The starting design is a nanobody (VHH) modelled against two helical stretches of a bacterial HTH MarR-type domain-containing protein. Every structure and binding outcome here is computed, not measured.

Target sequence: MPTQEPIGLLVAVVRRRIKQAVSTMVREHDLSPQQFWTLVAIAKHEGVSLRELAELQRMDQPTACRVVAALARRRLVHSGADPADRRRSRLVLTPSGRSLAERLAPIAAAVRSAVEAGLTPSERTAVVAGLRKVIANLENSQVGSAKGSPLPGIDNR

Starting nanobody: QVQLVESGGGLVQAGGSLRLSCAASGFTSIILLEGWYRQAPGKEREFVAAIIVGDGSTYYADSVKGRFTISRDNAKNTVYLQMNSLKPEDTAVYYCAVHVYYPGGRGGSGIYWGQGTQVTVSS

The two are predicted to dock like this:
Amino acid sequence: MPTQEPIGLLVAVVRRRIKQAVSTMVREHDLSPQQFWTLVAIAKHEGVSLRELAELQRMDQPTACRVVAALARRRLVHSGADPADRRRSRLVLTPSGRSLAERLAPIAAAVRSAVEAGLTPSERTAVVAGLRKVIANLENSQVGSAKGSPLPGIDNR
Amino acid sequence: QVQLVESGGGLVQAGGSLRLSCAASGFTSIILLEGWYRQAPGKEREFVAAIIVGDGSTYYADSVKGRFTISRDNAKNTVYLQMNSLKPEDTAVYYCAVHVYYPGGRGGSGIYWGQGTQVTVSS
Repeated sequence: MPTQEPIGLLVAVVRRRIKQAVSTMVREHDLSPQQFWTLVAIAKHEGVSLRELAELQRMDQPTACRVVAALARRRLVHSGADPADRRRSRLVLTPSGRSLAERLAPIAAAVRSAVEAGLTPSERTAVVAGLRKVIANLENSQVGSAKGSPLPGIDNR
Repeated sequence: QVQLVESGGGLVQAGGSLRLSCAASGFTSIILLEGWYRQAPGKEREFVAAIIVGDGSTYYADSVKGRFTISRDNAKNTVYLQMNSLKPEDTAVYYCAVHVYYPGGRGGSGIYWGQGTQVTVSS
């Protein structure tokens, strides 16, 4: 009996192809796809804390810390104490980071445009809604965790 | 054979205008975006402007926003940079760039560069 293509297979293929496209386009900048999306996110949300960045990117805090540390070692990002809460850091771009982010923003937009090409507005809405439900099912079912810790998102932003 | 042919550079007085052109030919890959970069003597190459081929969205460096306009003629595979209100700080070699993607991640994906065209803005 034939079966539909599993949603998990399609998601894995999409993630891999987006990662490949990003990798080739940022190779000259010596960035991983994760570093690329993180730097673009910081550029859009300057002043964001590490915790807020992790939430935006649907990544765990140790991973967010590691990626931000890598960007800081390259002098693309730096952090300072939040005046309202000294336990929080505020992430900002250095001049070099801002220059690089300006180059990367159109690449991010081009990738998004290519991914969404040919989707009607209703198709795009349905894909987003469906993927959010799948993410919620995996985070709420405790698959891969003992006490309700959410799984990292599959989406590689 | 892939070619990027730039034109429109030259000498202009401050406050003046120039229009750069970049004609792209010989690409068998998907062109995702086209852009302009510039390099002043002793400085690193910097981003100026880009246009997304798929939806026509445009992006500009803060230093040129409001003065420069990027556009594309899809029929001619040609991108233009209209540069108005030019300043001496805009003096540089301007490079056309095309970002391309081959499906499946094969070689040839990445950035292709033109030879550059000199823009000199006198005070």

Numbering runs sequentially along each chain and follows no antibody scheme. The binder's L33 (CDR1), I52 and Y59 (CDR2), and Y37, F47 and A50 nearby cover the target helix spanning E102 to A110. Its L32 and CDR3 residues H99, Y101 and S109 meet the other helix around A21, T24 and M25. Each trial changes the binder and is compared with the parent sequence, the best design so far.

What does G54D do in CDR2? It scores below the parent sequence. The glycine only grazes target S113, and with aspartate the complex cannot be modelled confidently. A negative charge may be unwelcome here, beside the binder's own D55.

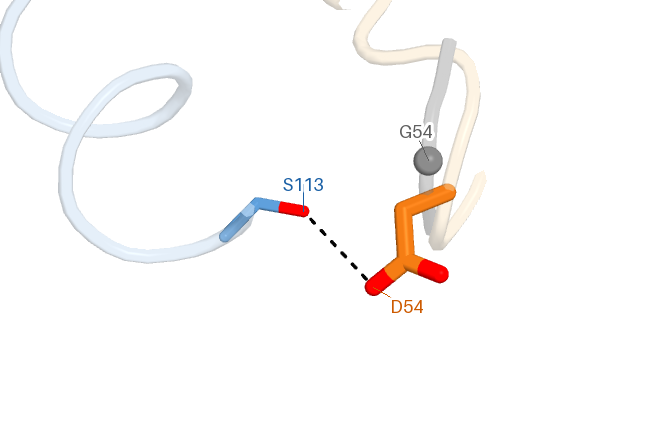
G54D near target S113, with the old side chain gray, the new one orange and target residues blue. In every panel, a dashed line is a polar contact in that particular model; the text goes by what most predictions agree on, which may be fewer bonds.

How does Y59S, also in CDR2, fare? It falls far below the parent sequence, with no reliable pose. The tyrosine lies across target A105, P106 and A109, a nonpolar patch that a small, polar serine probably cannot cover.

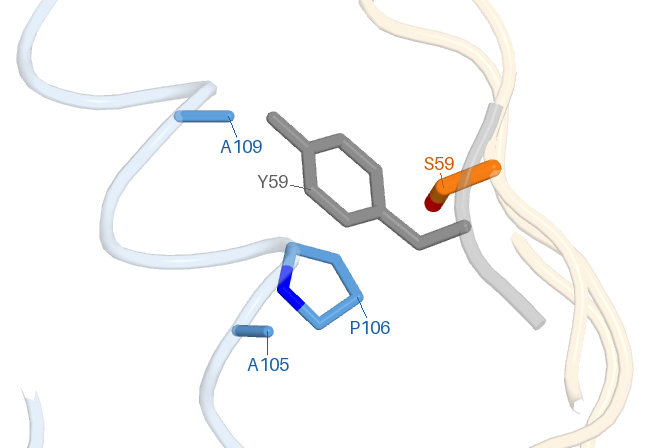
Y59S with target A105, P106 and A109.

What about G54F? It scores about level with the parent sequence and is not kept. Where glycine brushes target S113, phenylalanine rests against S113, A114 and A117, while the binder's I52 loses contact with target P106. There is apparently room for a ring, but no net reward.

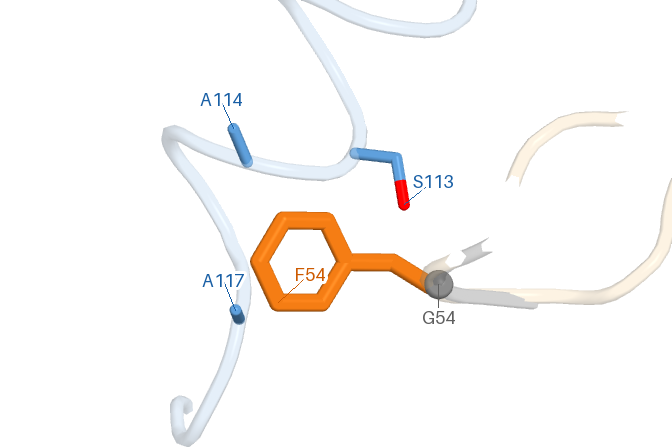
G54F with target S113, A114 and A117.

What happens with I52Y in CDR2? It underperforms in silico by a wide margin. Isoleucine fits against target P106, A109 and A110, whereas the tyrosine variant has no dependable placement. The ring is probably too bulky for this spot against the helix.

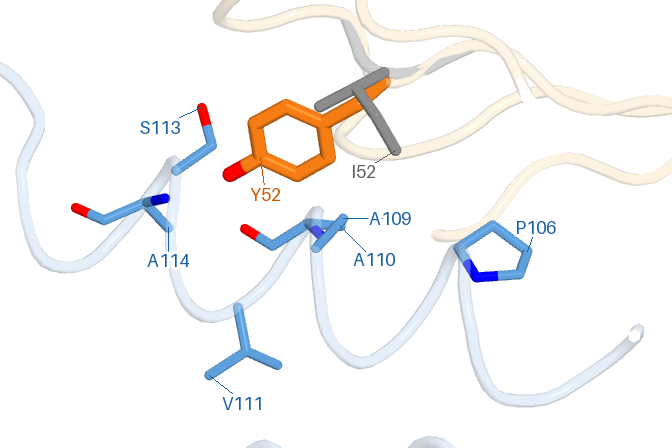
I52Y laid onto the earlier pose, with target P106, A109, A110, V111, S113 and A114.

How does L33A in CDR1 compare? It scores far below the parent sequence, and its pose is uncertain. Leucine nestles against target P106, I107 and A110. Alanine is nonpolar too, but presumably too short to fill that space.

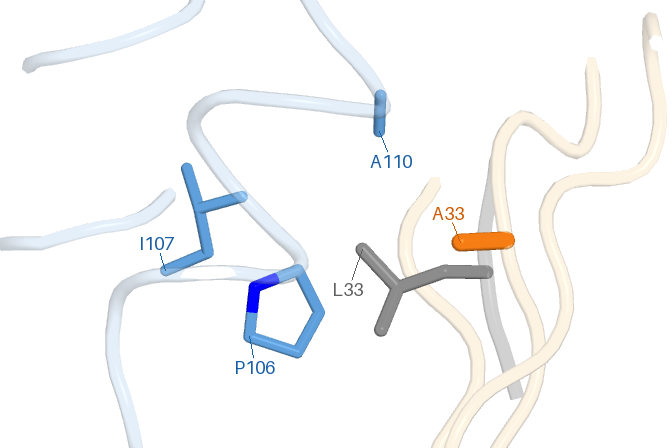
L33A with target P106, I107 and A110.

What comes of L33K/G54P? The pair lands far below the parent sequence, without a trustworthy pose. Lysine brings charge to the leucine's nonpolar site at target P106, I107 and A110, and proline restricts the CDR2 backbone near target S113. Either could be responsible.

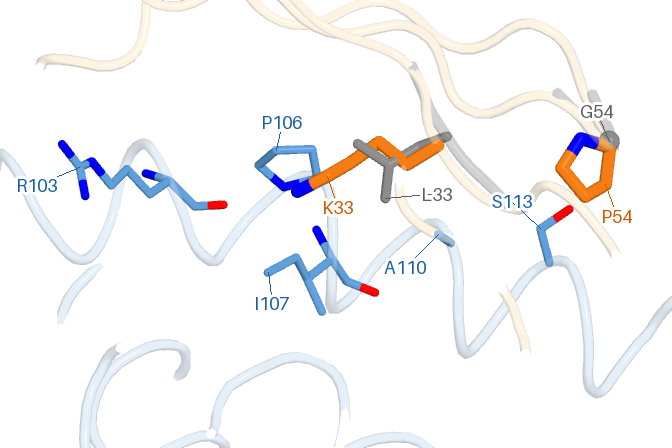
L33K/G54P laid onto the earlier pose, with target R103, P106, I107, A110 and S113.

What does Y101D do in CDR3? It underperforms heavily in silico. The tyrosine leans on target A21, and the aspartate variant cannot be placed with confidence. Although target R17 is nearby, a negative charge seems a poor substitute for the ring's broad surface.

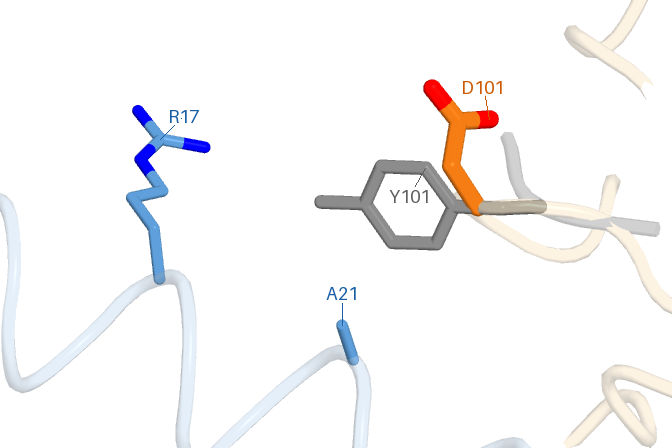
Y101D with target R17 and A21.

How does G110A in CDR3 fare? It scores above the parent sequence and is carried forward. Like glycine, the alanine only skims target T24, but its neighbours adjust. The backbone of binder P103 gains a hydrogen bond to target R17, and binder S109 now touches target A21 and bonds to its backbone. Binder L32, Y37 and I52 lose contacts with target M25, R103 and P106, respectively. Alanine's narrower range of backbone shapes may steady the loop.

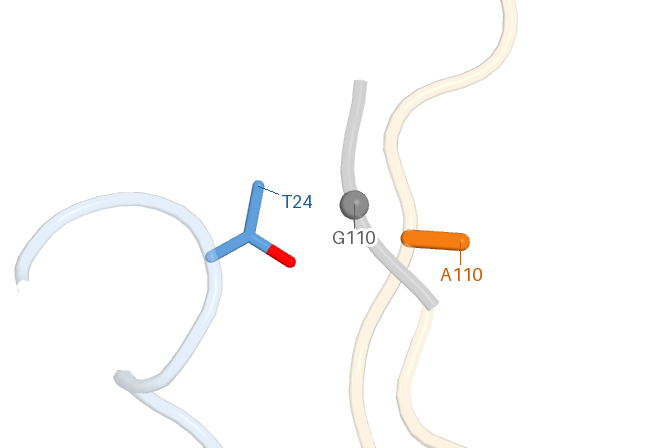
G110A with target T24.

What about I52S/D55E in CDR2? The pair scores far below the parent sequence and yields no convincing pose. Serine gives up the nonpolar side chain covering target A109 and A110, while glutamate lengthens an acidic residue at the edge of target S113. Lost packing is a plausible cause, but the changes are not separated.

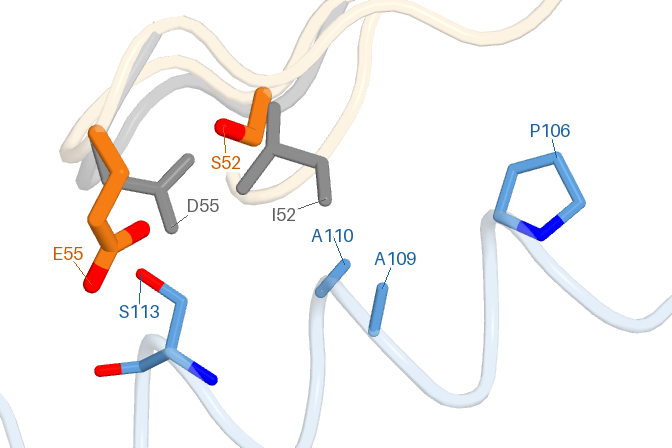
I52S/D55E laid onto the earlier pose, with target P106, A109, A110 and S113.

What follows from H99V in CDR3? It underperforms in silico. Histidine rests on target I107, which valine hardly reaches. Binder I52 also loses target A109, and binder S109 its hydrogen bond to target S23. This position seems to need a longer side chain.

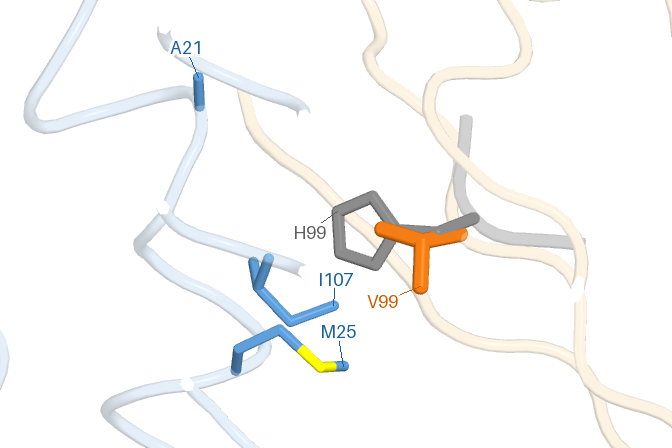
H99V with target A21, M25 and I107.

How does P103R/S109M in CDR3 compare? It scores below the parent sequence. The arginine makes no lasting contact, losing the proline's backbone bond to target R17. Methionine trades serine's hydrogen bonds to target A21, S23 and T24 for packing against target A21, M25, A110 and V111. The pose shifts: binder L32 and G105 gain contacts, while I52, H99 and Y101 lose some. The new packing may not repay these losses, though neither change can be blamed alone.

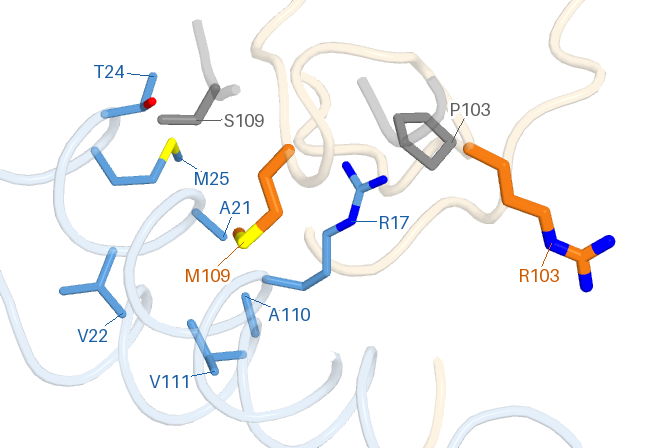
P103R/S109M with target R17, A21, V22, T24, M25, A110 and V111.

What does H99Y do? It outperforms the parent sequence in silico and is kept. Tyrosine retains histidine's contact with target I107, adds T24 and M25, and hydrogen-bonds to the backbone of A21. Binder S109 gains a bond to the backbone of target Q20, while binder P103 loses its bond to R17. The longer ring appears to bridge the two helices, which fits the result with the shorter valine.

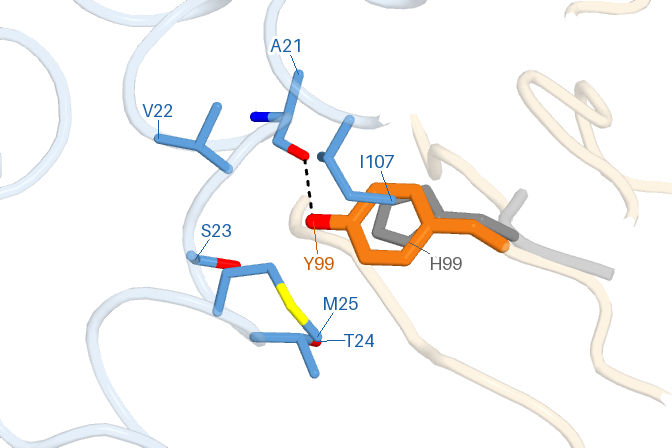
H99Y with target A21, V22, S23, T24, M25 and I107.

What comes of I52V/G54N in CDR2? The pair scores above the parent sequence and is carried forward. Valine holds on to target A110 but gives up A109. Asparagine turns glycine's glancing contact with target S113 into packing and hydrogen bonds to both its side chain and backbone. A neutral amide can donate hydrogen bonds as aspartate cannot, which may help, but the credit belongs to the pair.

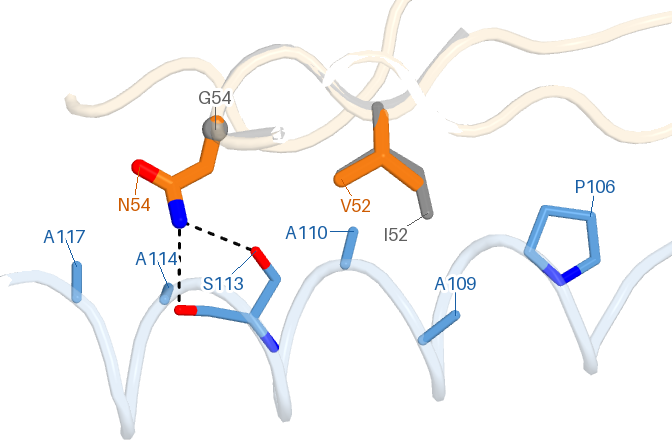
I52V/G54N with target P106, A109, A110, S113, A114 and A117.

How does G107P in CDR3 fare? It roughly ties with the parent sequence, which stays. Glycine just brushes target Q20, and proline has no consistent contact, suggesting that this position contributes little directly.

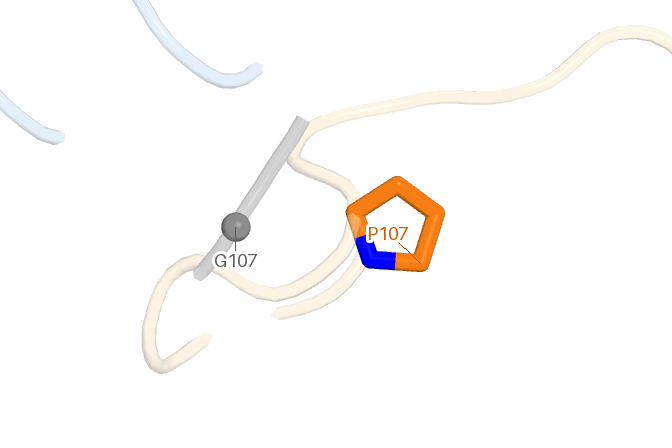
G107P, with the old binder laid onto the new pose and no target residue close enough to draw.

What about Y101S/G107T in CDR3? It scores far below the parent sequence. The tyrosine by now covers target R17, Q20 and A21, and the glycine grazes Q20; neither replacement keeps a stable contact. Binder Y99 also loses its bond to target A21 and its packing on T24, and binder S109 loses a backbone bond with Q20. Given Y101D, the missing ring is the likelier cause, although threonine is not tested alone.

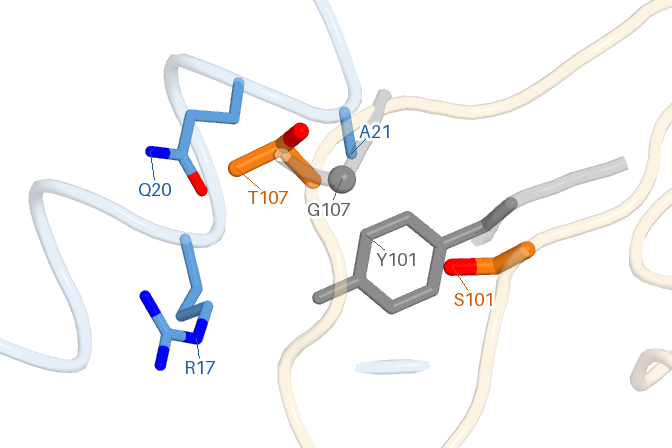
Y101S/G107T with target R17, Q20 and A21.

What happens with L32V in CDR1? It underperforms sharply in silico, leaving the pose in doubt. The leucine touches target A21, A110, V111 and A114 only lightly, so the contacts do not explain a drop this large.

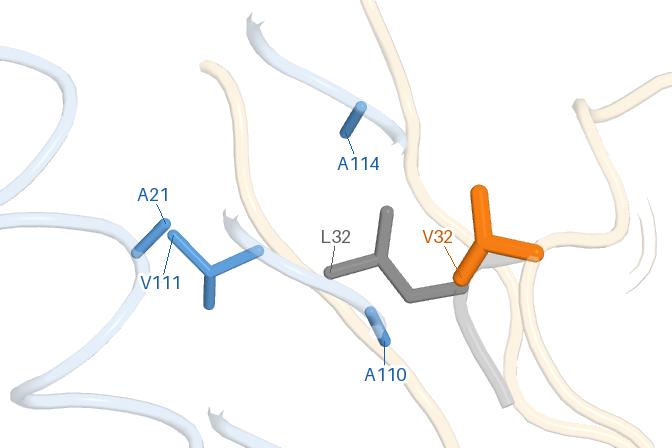
L32V with target A21, A110, V111 and A114.

How does G104L in CDR3 compare? It scores about the same as the parent sequence and is not adopted. Glycine skirts target R17 and Q20, while leucine finds no regular partner, so its added bulk seems unused. The backbone of binder R106 gains a hydrogen bond to target Q20, without an overall benefit.

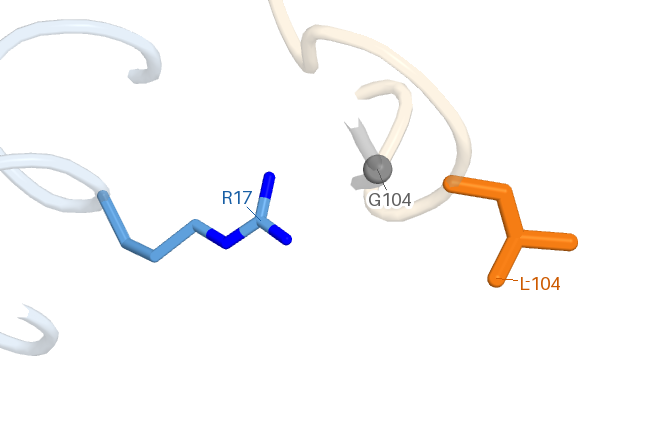
G104L with target R17.

The best design overall carries I52V/G54N/H99Y/G110A. It scores far above the starting design, and its predicted interface is confident.

Final nanobody: QVQLVESGGGLVQAGGSLRLSCAASGFTSIILLEGWYRQAPGKEREFVAAIVVNDGSTYYADSVKGRFTISRDNAKNTVYLQMNSLKPEDTAVYYCAVYVYYPGGRGGSAIYWGQGTQVTVSS

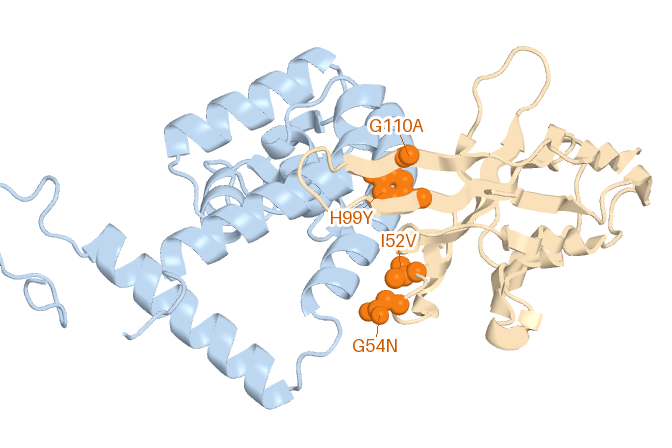
The final complex, with the target pale blue, the binder pale orange and side chains that differ from the start as orange spheres.

The predictions favor nonpolar cover over target P106, I107, A109 and A110. The binder supplies it with leucine at 33, tyrosine at 59 and a compact branched side chain at 52, alongside the untested F47 and A50. At the edge, they favor N54 hydrogen-bonding to target S113, at least when paired with V52.

On the target helix from R17 to M25, they favor rings and hydrogen bonds: binder Y99 reaching across from target I107, Y101 lying over R17, Q20 and A21, and S109 bonding along Q20 to T24, with alanine beside it at binder position 110. Binder positions 104 and 107 each tolerate a substitution without gain.

The predictions argue against shortening the binder's side chains at 32, 33, 59, 99 or 101, placing tyrosine at 52, or putting aspartate at 54 or 101.